Binding an exposed sheet of a DUF3168 domain-containing protein

An exposed β-sheet poses a problem of mixed chemistry: charged, polar and nonpolar side chains stand side by side, and edge strands offer bare backbone. Here an antibody Fv meets such a site on a DUF3168 domain-containing protein from Eggerthellaceae. All structures and binding effects are a model's predictions, presumably reasonable but not measured.

Target sequence: MDARELRRLLLETGMEVHYGHFTGDHPMPYLTYREVGTRDMSADNRALVRTRRWDIDLYTRGKQPEASAKVEALLDAHGIRFSATEYEAADGAFLQTVYEVRLMA

Starting Fv: VH: QVHLEESGGGLVKPGGSLRLSCVASGFTFSSYTMSWIRQAPGKGLEWLSYIDPSGSSTSNADSMKGRFTISRDNARSSLYLQVHSLRVEDTAVYYCARQPKRRGSKDAPFYHWGQGTLVTVSS VL: QSALTQPPSASGTPGQRVTISCSGSSSNIGDGYVHWYQQLPGTAPKLLIYSNYYRRSGVPDRFSGSRSGTSASLAISGLRSEDEADYYCAAWDSSTGSYVFGTGTKVTVL

Heavy and light chain residues carry H: and L:, numbered sequentially along each chain; target residues have no prefix. Initially, CDR-H3 runs along the strand from A84 to E88, while the light chain covers the neighbouring sheet. Each step modifies the working design, the best so far.

The first step is H:P109D/L:Y54F/L:R55K. H:P109 rests against Y87, L:Y54 in CDR-L2 hydrogen-bonds to D57, and L:R55 grazes H21. Given these changes, the binder is predicted to bind far worse. No reliable pose emerges. Placing a charge beside Y87 or removing the hydroxyl beside D57 could be responsible.

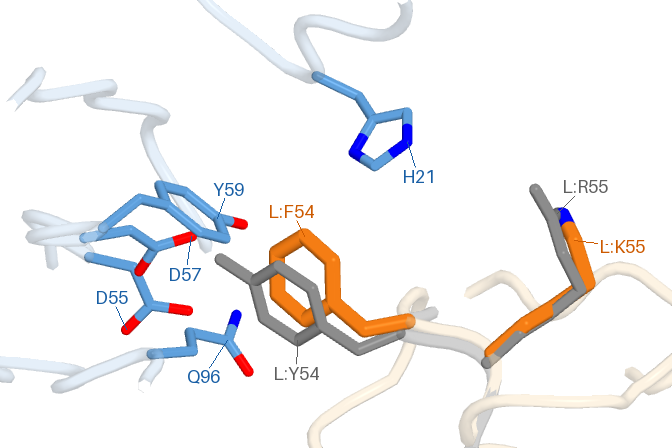
L:Y54F/L:R55K overlaid on the earlier pose near H21 and D57, with old side chains gray, new ones orange and target residues blue. Dashes in these pictures mark polar contacts in a single prediction; the text goes by what most predictions agree on, which may be fewer bonds.

In CDR-L1, L:G30V/L:Y33R replaces a glycine that brushes R53 and a tyrosine that contacts E100 and hydrogen-bonds to D55. This binder is predicted to engage more tightly and becomes the working design. L:R33 forms salt bridges with D55 and E100, and L:V30 makes a backbone hydrogen bond to R53, as L:G32 loses its own. The acidic pair probably outweighs repulsion from nearby R53.

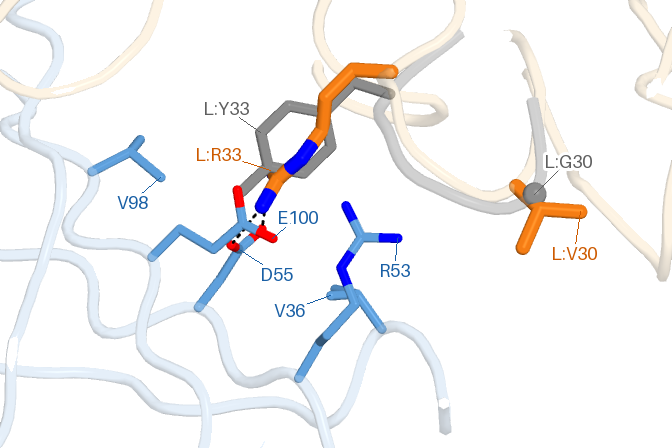
L:Y33R/L:G30V beside R53, D55 and E100.

H:P100V/H:R103L/L:R33K alters that arginine and also CDR-H3, where H:P100 lies against T85 and Y87, and H:R103 pairs with E72 and bonds backbone to backbone with A84. Owing to these changes, the modelled complex weakens greatly. Its pose is too uncertain to interpret, though leucine cannot preserve the E72 salt bridge.

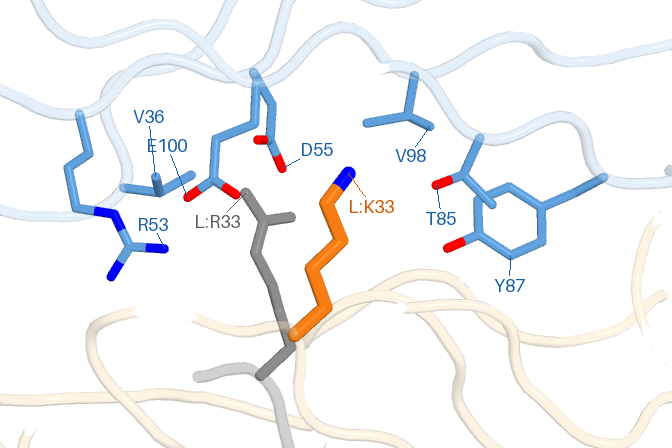
L:R33K near D55 and E100.

L:D31S/L:S57I replaces the salt-bridge partner of R39 and a serine that touches A89 and hydrogen-bonds to the A90 backbone. So changed, the binder is predicted to bind worse. L:S31 only skims R53; L:I57 keeps the A89 contact without the hydrogen bond; and L:R67 releases the V36 backbone. These polar losses plausibly explain the decline.

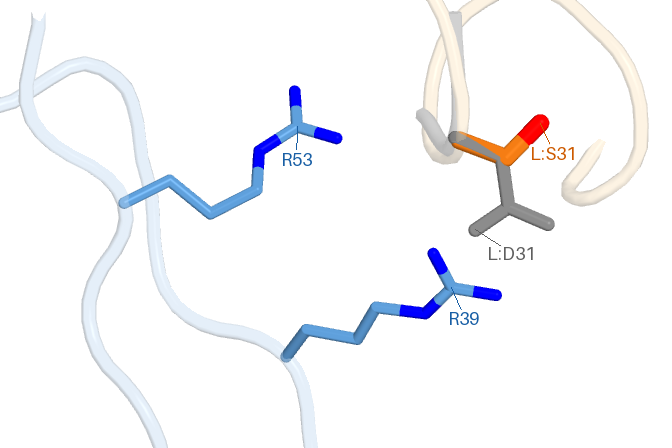
L:D31S near R39 and R53.

H:S31D/H:Q99K changes CDR-H1 and CDR-H3 residues with no lasting target contact. The variant is expected to engage less tightly than the working design. Neither new residue gains a contact, although H:D107 now approaches the like-charged E100. The contacts do not clearly explain this result.

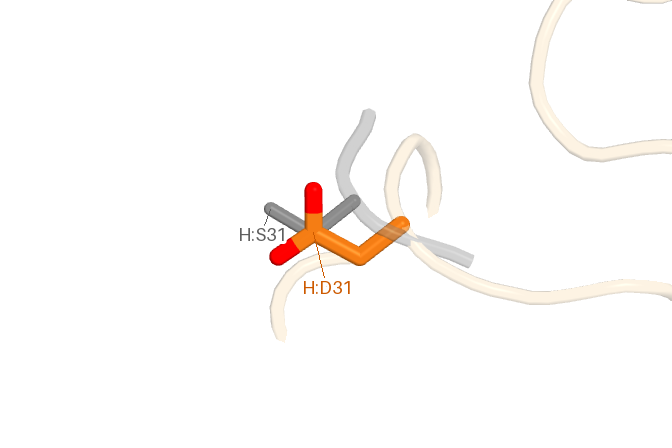
H:S31D, with no target residue close enough to show.

L:Y54P/L:R55W replaces a tyrosine now lying against H21, D57, Q96 and V98, and its neighbour, now without steady contact. With this pair, the predicted complex weakens. L:W55 reaches Y87, but L:P54 merely brushes H21, and L:Y50 loses its hydrogen bond to Q96. The added ring apparently cannot compensate for the tyrosine's broad footprint and bond to D57.

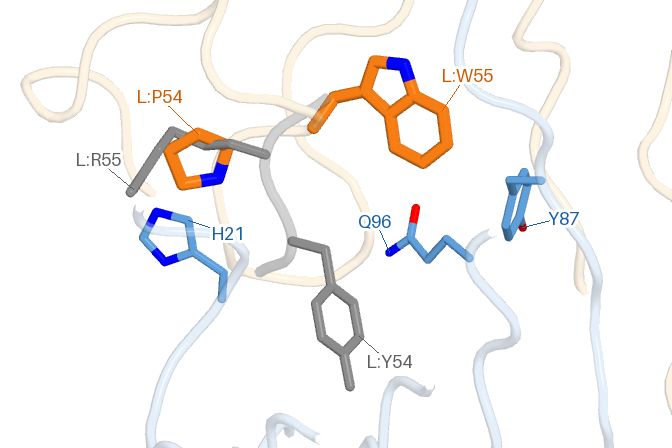
L:Y54P/L:R55W near H21, Y87 and Q96, with the old binder overlaid on the new pose.

H:R103H/L:S51F/L:Y54N changes the partner of E72, a serine at the edge of Y87, and the same tyrosine. This binder is expected to bind far worse. H:H103 keeps the backbone bond to A84 but loses the salt bridge. L:F51 meets V98, while L:N54 only grazes D55, D57 and Q96. The shorter residues at H:103 and L:54 probably lack the necessary reach.

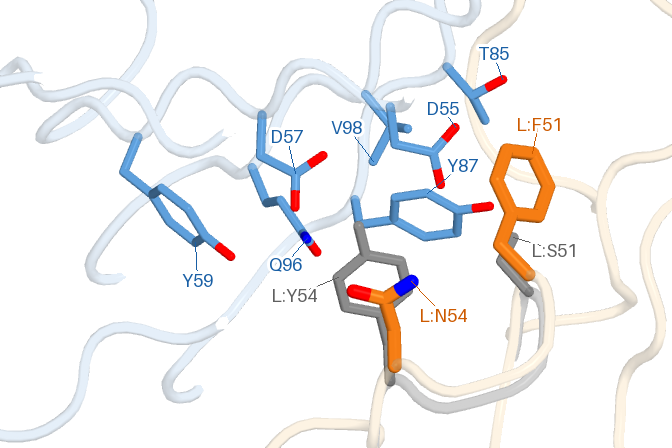
L:Y54N/L:S51F near D55, D57, Q96 and V98.

H:P53G/H:R102S replaces a noncontacting CDR-H2 proline and an arginine resting on T85. The variant is predicted to engage more tightly, and both changes are kept. H:S102 retains the T85 contact and adds a hydrogen bond, while H:G53 stays clear of the target. A small hydroxyl seems well matched to threonine, though the glycine may contribute indirectly. The gain comes despite H:D107 approaching E100.

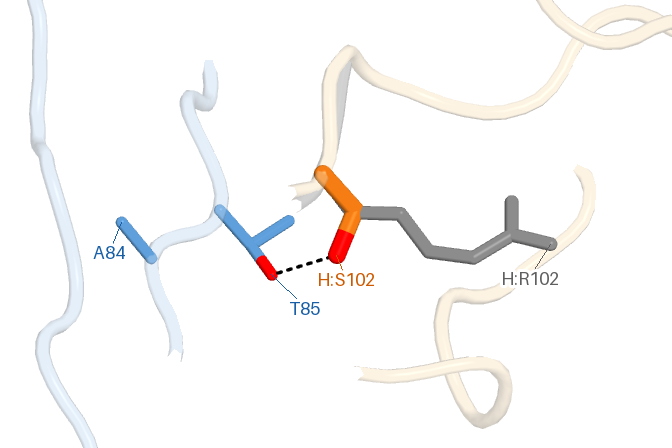
H:R102S beside A84 and T85.

H:P100V/H:S105Q changes the proline over T85 and Y87 and a serine grazing S83. As a result, the computed complex weakens greatly. H:Q105 hydrogen-bonds to T85 and the A84 backbone, and H:V100 still touches Y87, but the pose shifts. H:K101 loses its backbone bond to E86, and H:S102 leaves T85. The proline may hold the loop in register with the strand.

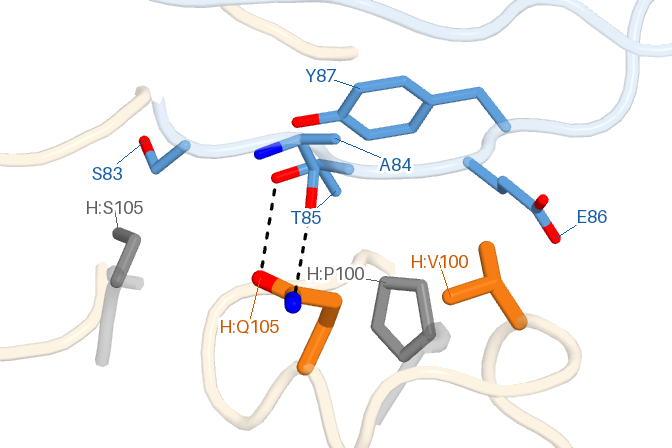
H:P100V/H:S105Q along the strand from S83 to Y87.

H:P100N/H:A108S replaces the same proline and an alanine that skims T85. Given this pair, the binder is expected to bind worse. H:N100 hydrogen-bonds to the E86 backbone, and H:S108 has no steady contact. Again the pose shifts, detaching H:K101 from E86 and H:S102 from T85, which supports a shaping role for proline.

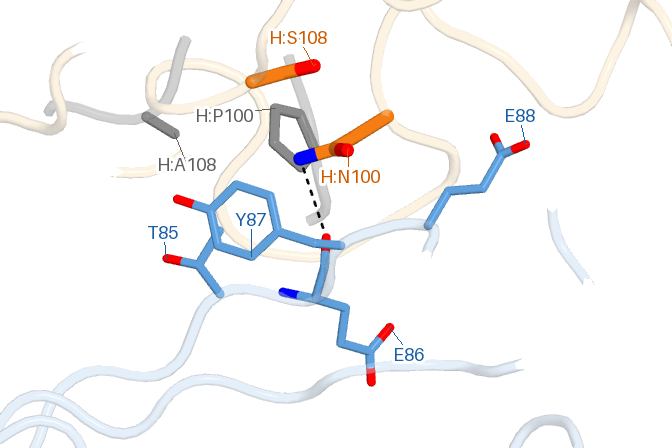
H:P100N/H:A108S near T85, E86 and Y87.

H:D107S/L:N52Y/L:Y99V changes the aspartate near E100 and noncontacting residues in CDR-L2 and CDR-L3. This binder is expected to engage more tightly and becomes the working design. L:Y52 settles against V36, which L:R33 now also touches; H:S107 and L:V99 make no lasting contact. Covering the valine and easing repulsion, both at E100 and between L:R67 and R53, may each help.

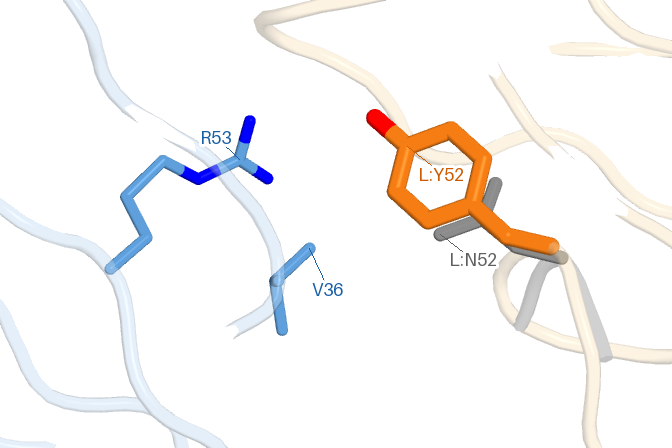
L:N52Y beside V36 and R53.

H:G104S/H:S105P alters CDR-H3 where both residues brush S83 and the serine also brushes T85. Owing to these changes, the predicted complex weakens. H:S104 still skims S83, while H:P105 loses contact. Such small differences explain little; restricted backbone freedom is one possibility.

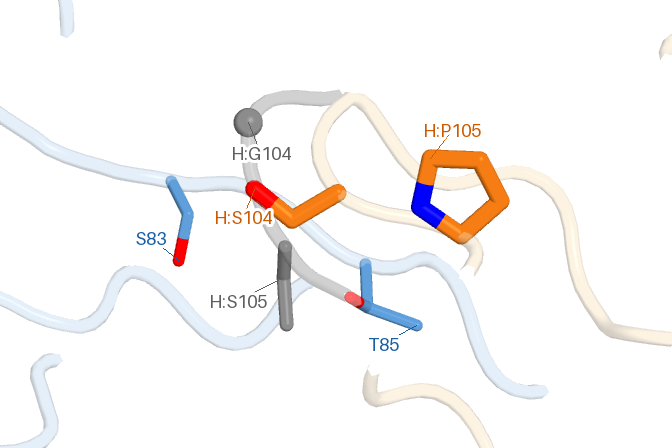
H:G104S/H:S105P near S83 and T85.

H:P100A/H:K101G/L:Y52S replaces the proline over T85 and Y87, the backbone partner of E86, and the ring covering V36. The resulting binder is predicted to bind far worse. H:A100 only grazes E86, the other new residues lose contact, and the shifted pose breaks the H:R103 bond to A84. Glycine could still make a backbone bond, so a loosened loop is a plausible cause.

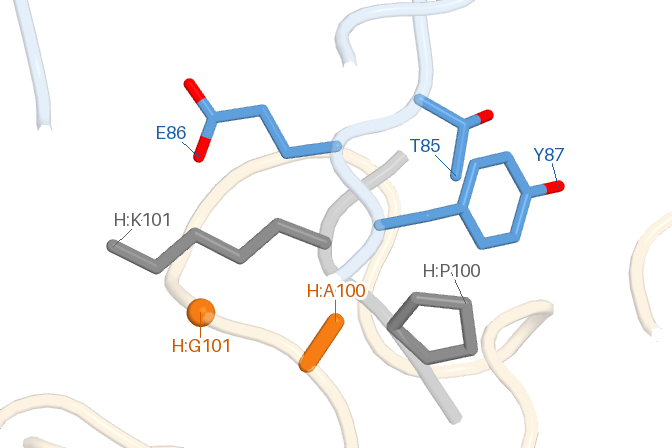
H:P100A/H:K101G beside T85, E86 and Y87.

H:G104S/L:Y50N/L:Y52N changes the glycine near S83, the framework tyrosine that touches Y87 and hydrogen-bonds to Q96, and the tyrosine over V36. This variant is predicted to engage far less tightly. H:S104 contacts S83, and L:N50 hydrogen-bonds to Y87 instead of Q96. L:N52 hardly reaches V36, and H:Y111 leaves Y87. New polar contacts seem a poor exchange for aromatic cover.

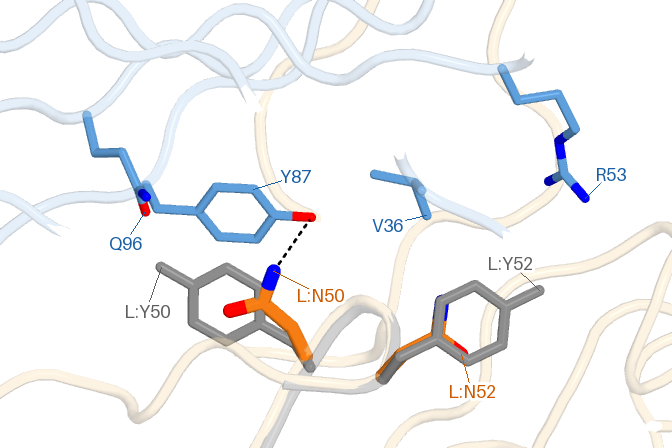
L:Y50N/L:Y52N near V36, Y87 and Q96.

L:Y50S/L:S51K/L:Y54W changes that framework tyrosine, the serine skirting Y87, and the tyrosine now bonded to D55 and D57. With these changes, the modelled complex weakens greatly. L:S50 hydrogen-bonds to Y87, and L:K51 bonds to T85 and pairs with E100. L:W54 bonds to D55 but no longer to D57, and leaves Q96 and V98. Lysine may compete with L:R33 for E100, while neither tyrosine's role is fully replaced.

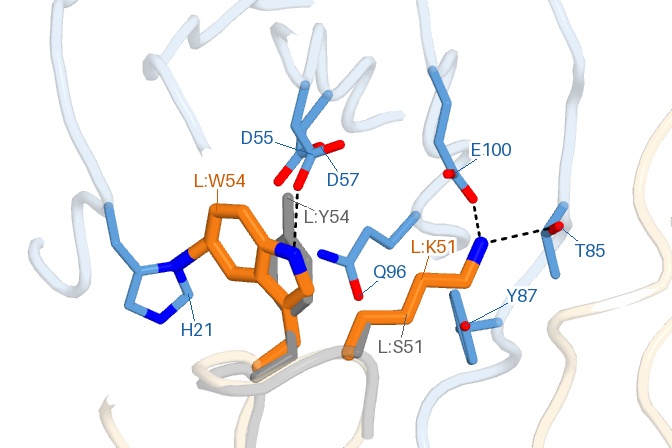
L:Y54W/L:S51K near D55, D57, T85 and E100.

The best design overall carries H:P53G/H:R102S/H:D107S and L:G30V/L:Y33R/L:N52Y/L:Y99V. It is predicted to bind far better than the starting Fv, with a confidently modelled interface.

Final Fv: VH: QVHLEESGGGLVKPGGSLRLSCVASGFTFSSYTMSWIRQAPGKGLEWLSYIDGSGSSTSNADSMKGRFTISRDNARSSLYLQVHSLRVEDTAVYYCARQPKSRGSKSAPFYHWGQGTLVTVSS VL: QSALTQPPSASGTPGQRVTISCSGSSSNIVDGRVHWYQQLPGTAPKLLIYSYYYRRSGVPDRFSGSRSGTSASLAISGLRSEDEADYYCAAWDSSTGSVVFGTGTKVTVL

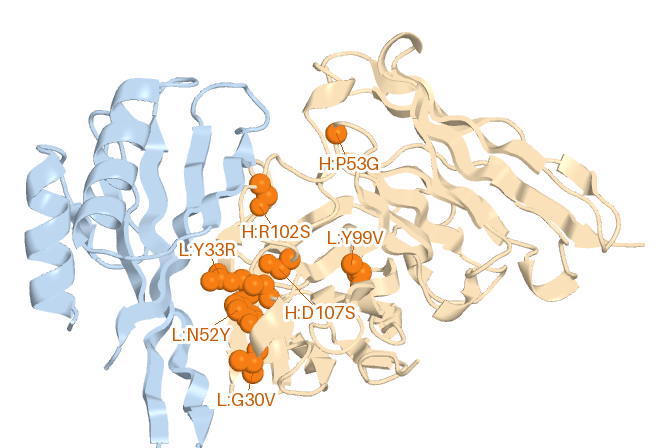
The final complex, with the target pale blue, the binder pale orange and side chains that differ from the start as orange spheres.

Since changes came in groups, individual preferences remain inferences. Along the target's edge strand, the predictions favor proline at H:100, backbone pairing from H:K101 to E86 and H:R103 to A84, and a small hydroxyl at H:102 for T85, with H:P109 and H:Y111 against Y87. Across the sheet they favor tyrosines: L:Y50 for Y87 and Q96, L:Y52 for V36, and L:Y54 for D55, D57 and V98. Charges are best matched, with arginine at L:33 for D55 and E100, arginine at H:103 for E72, and aspartate at L:31 for R39. A serine at L:57 suits the A90 backbone. The predictions discourage replacing H:P100, shrinking the tyrosines, or giving up established salt bridges for scattered new contacts.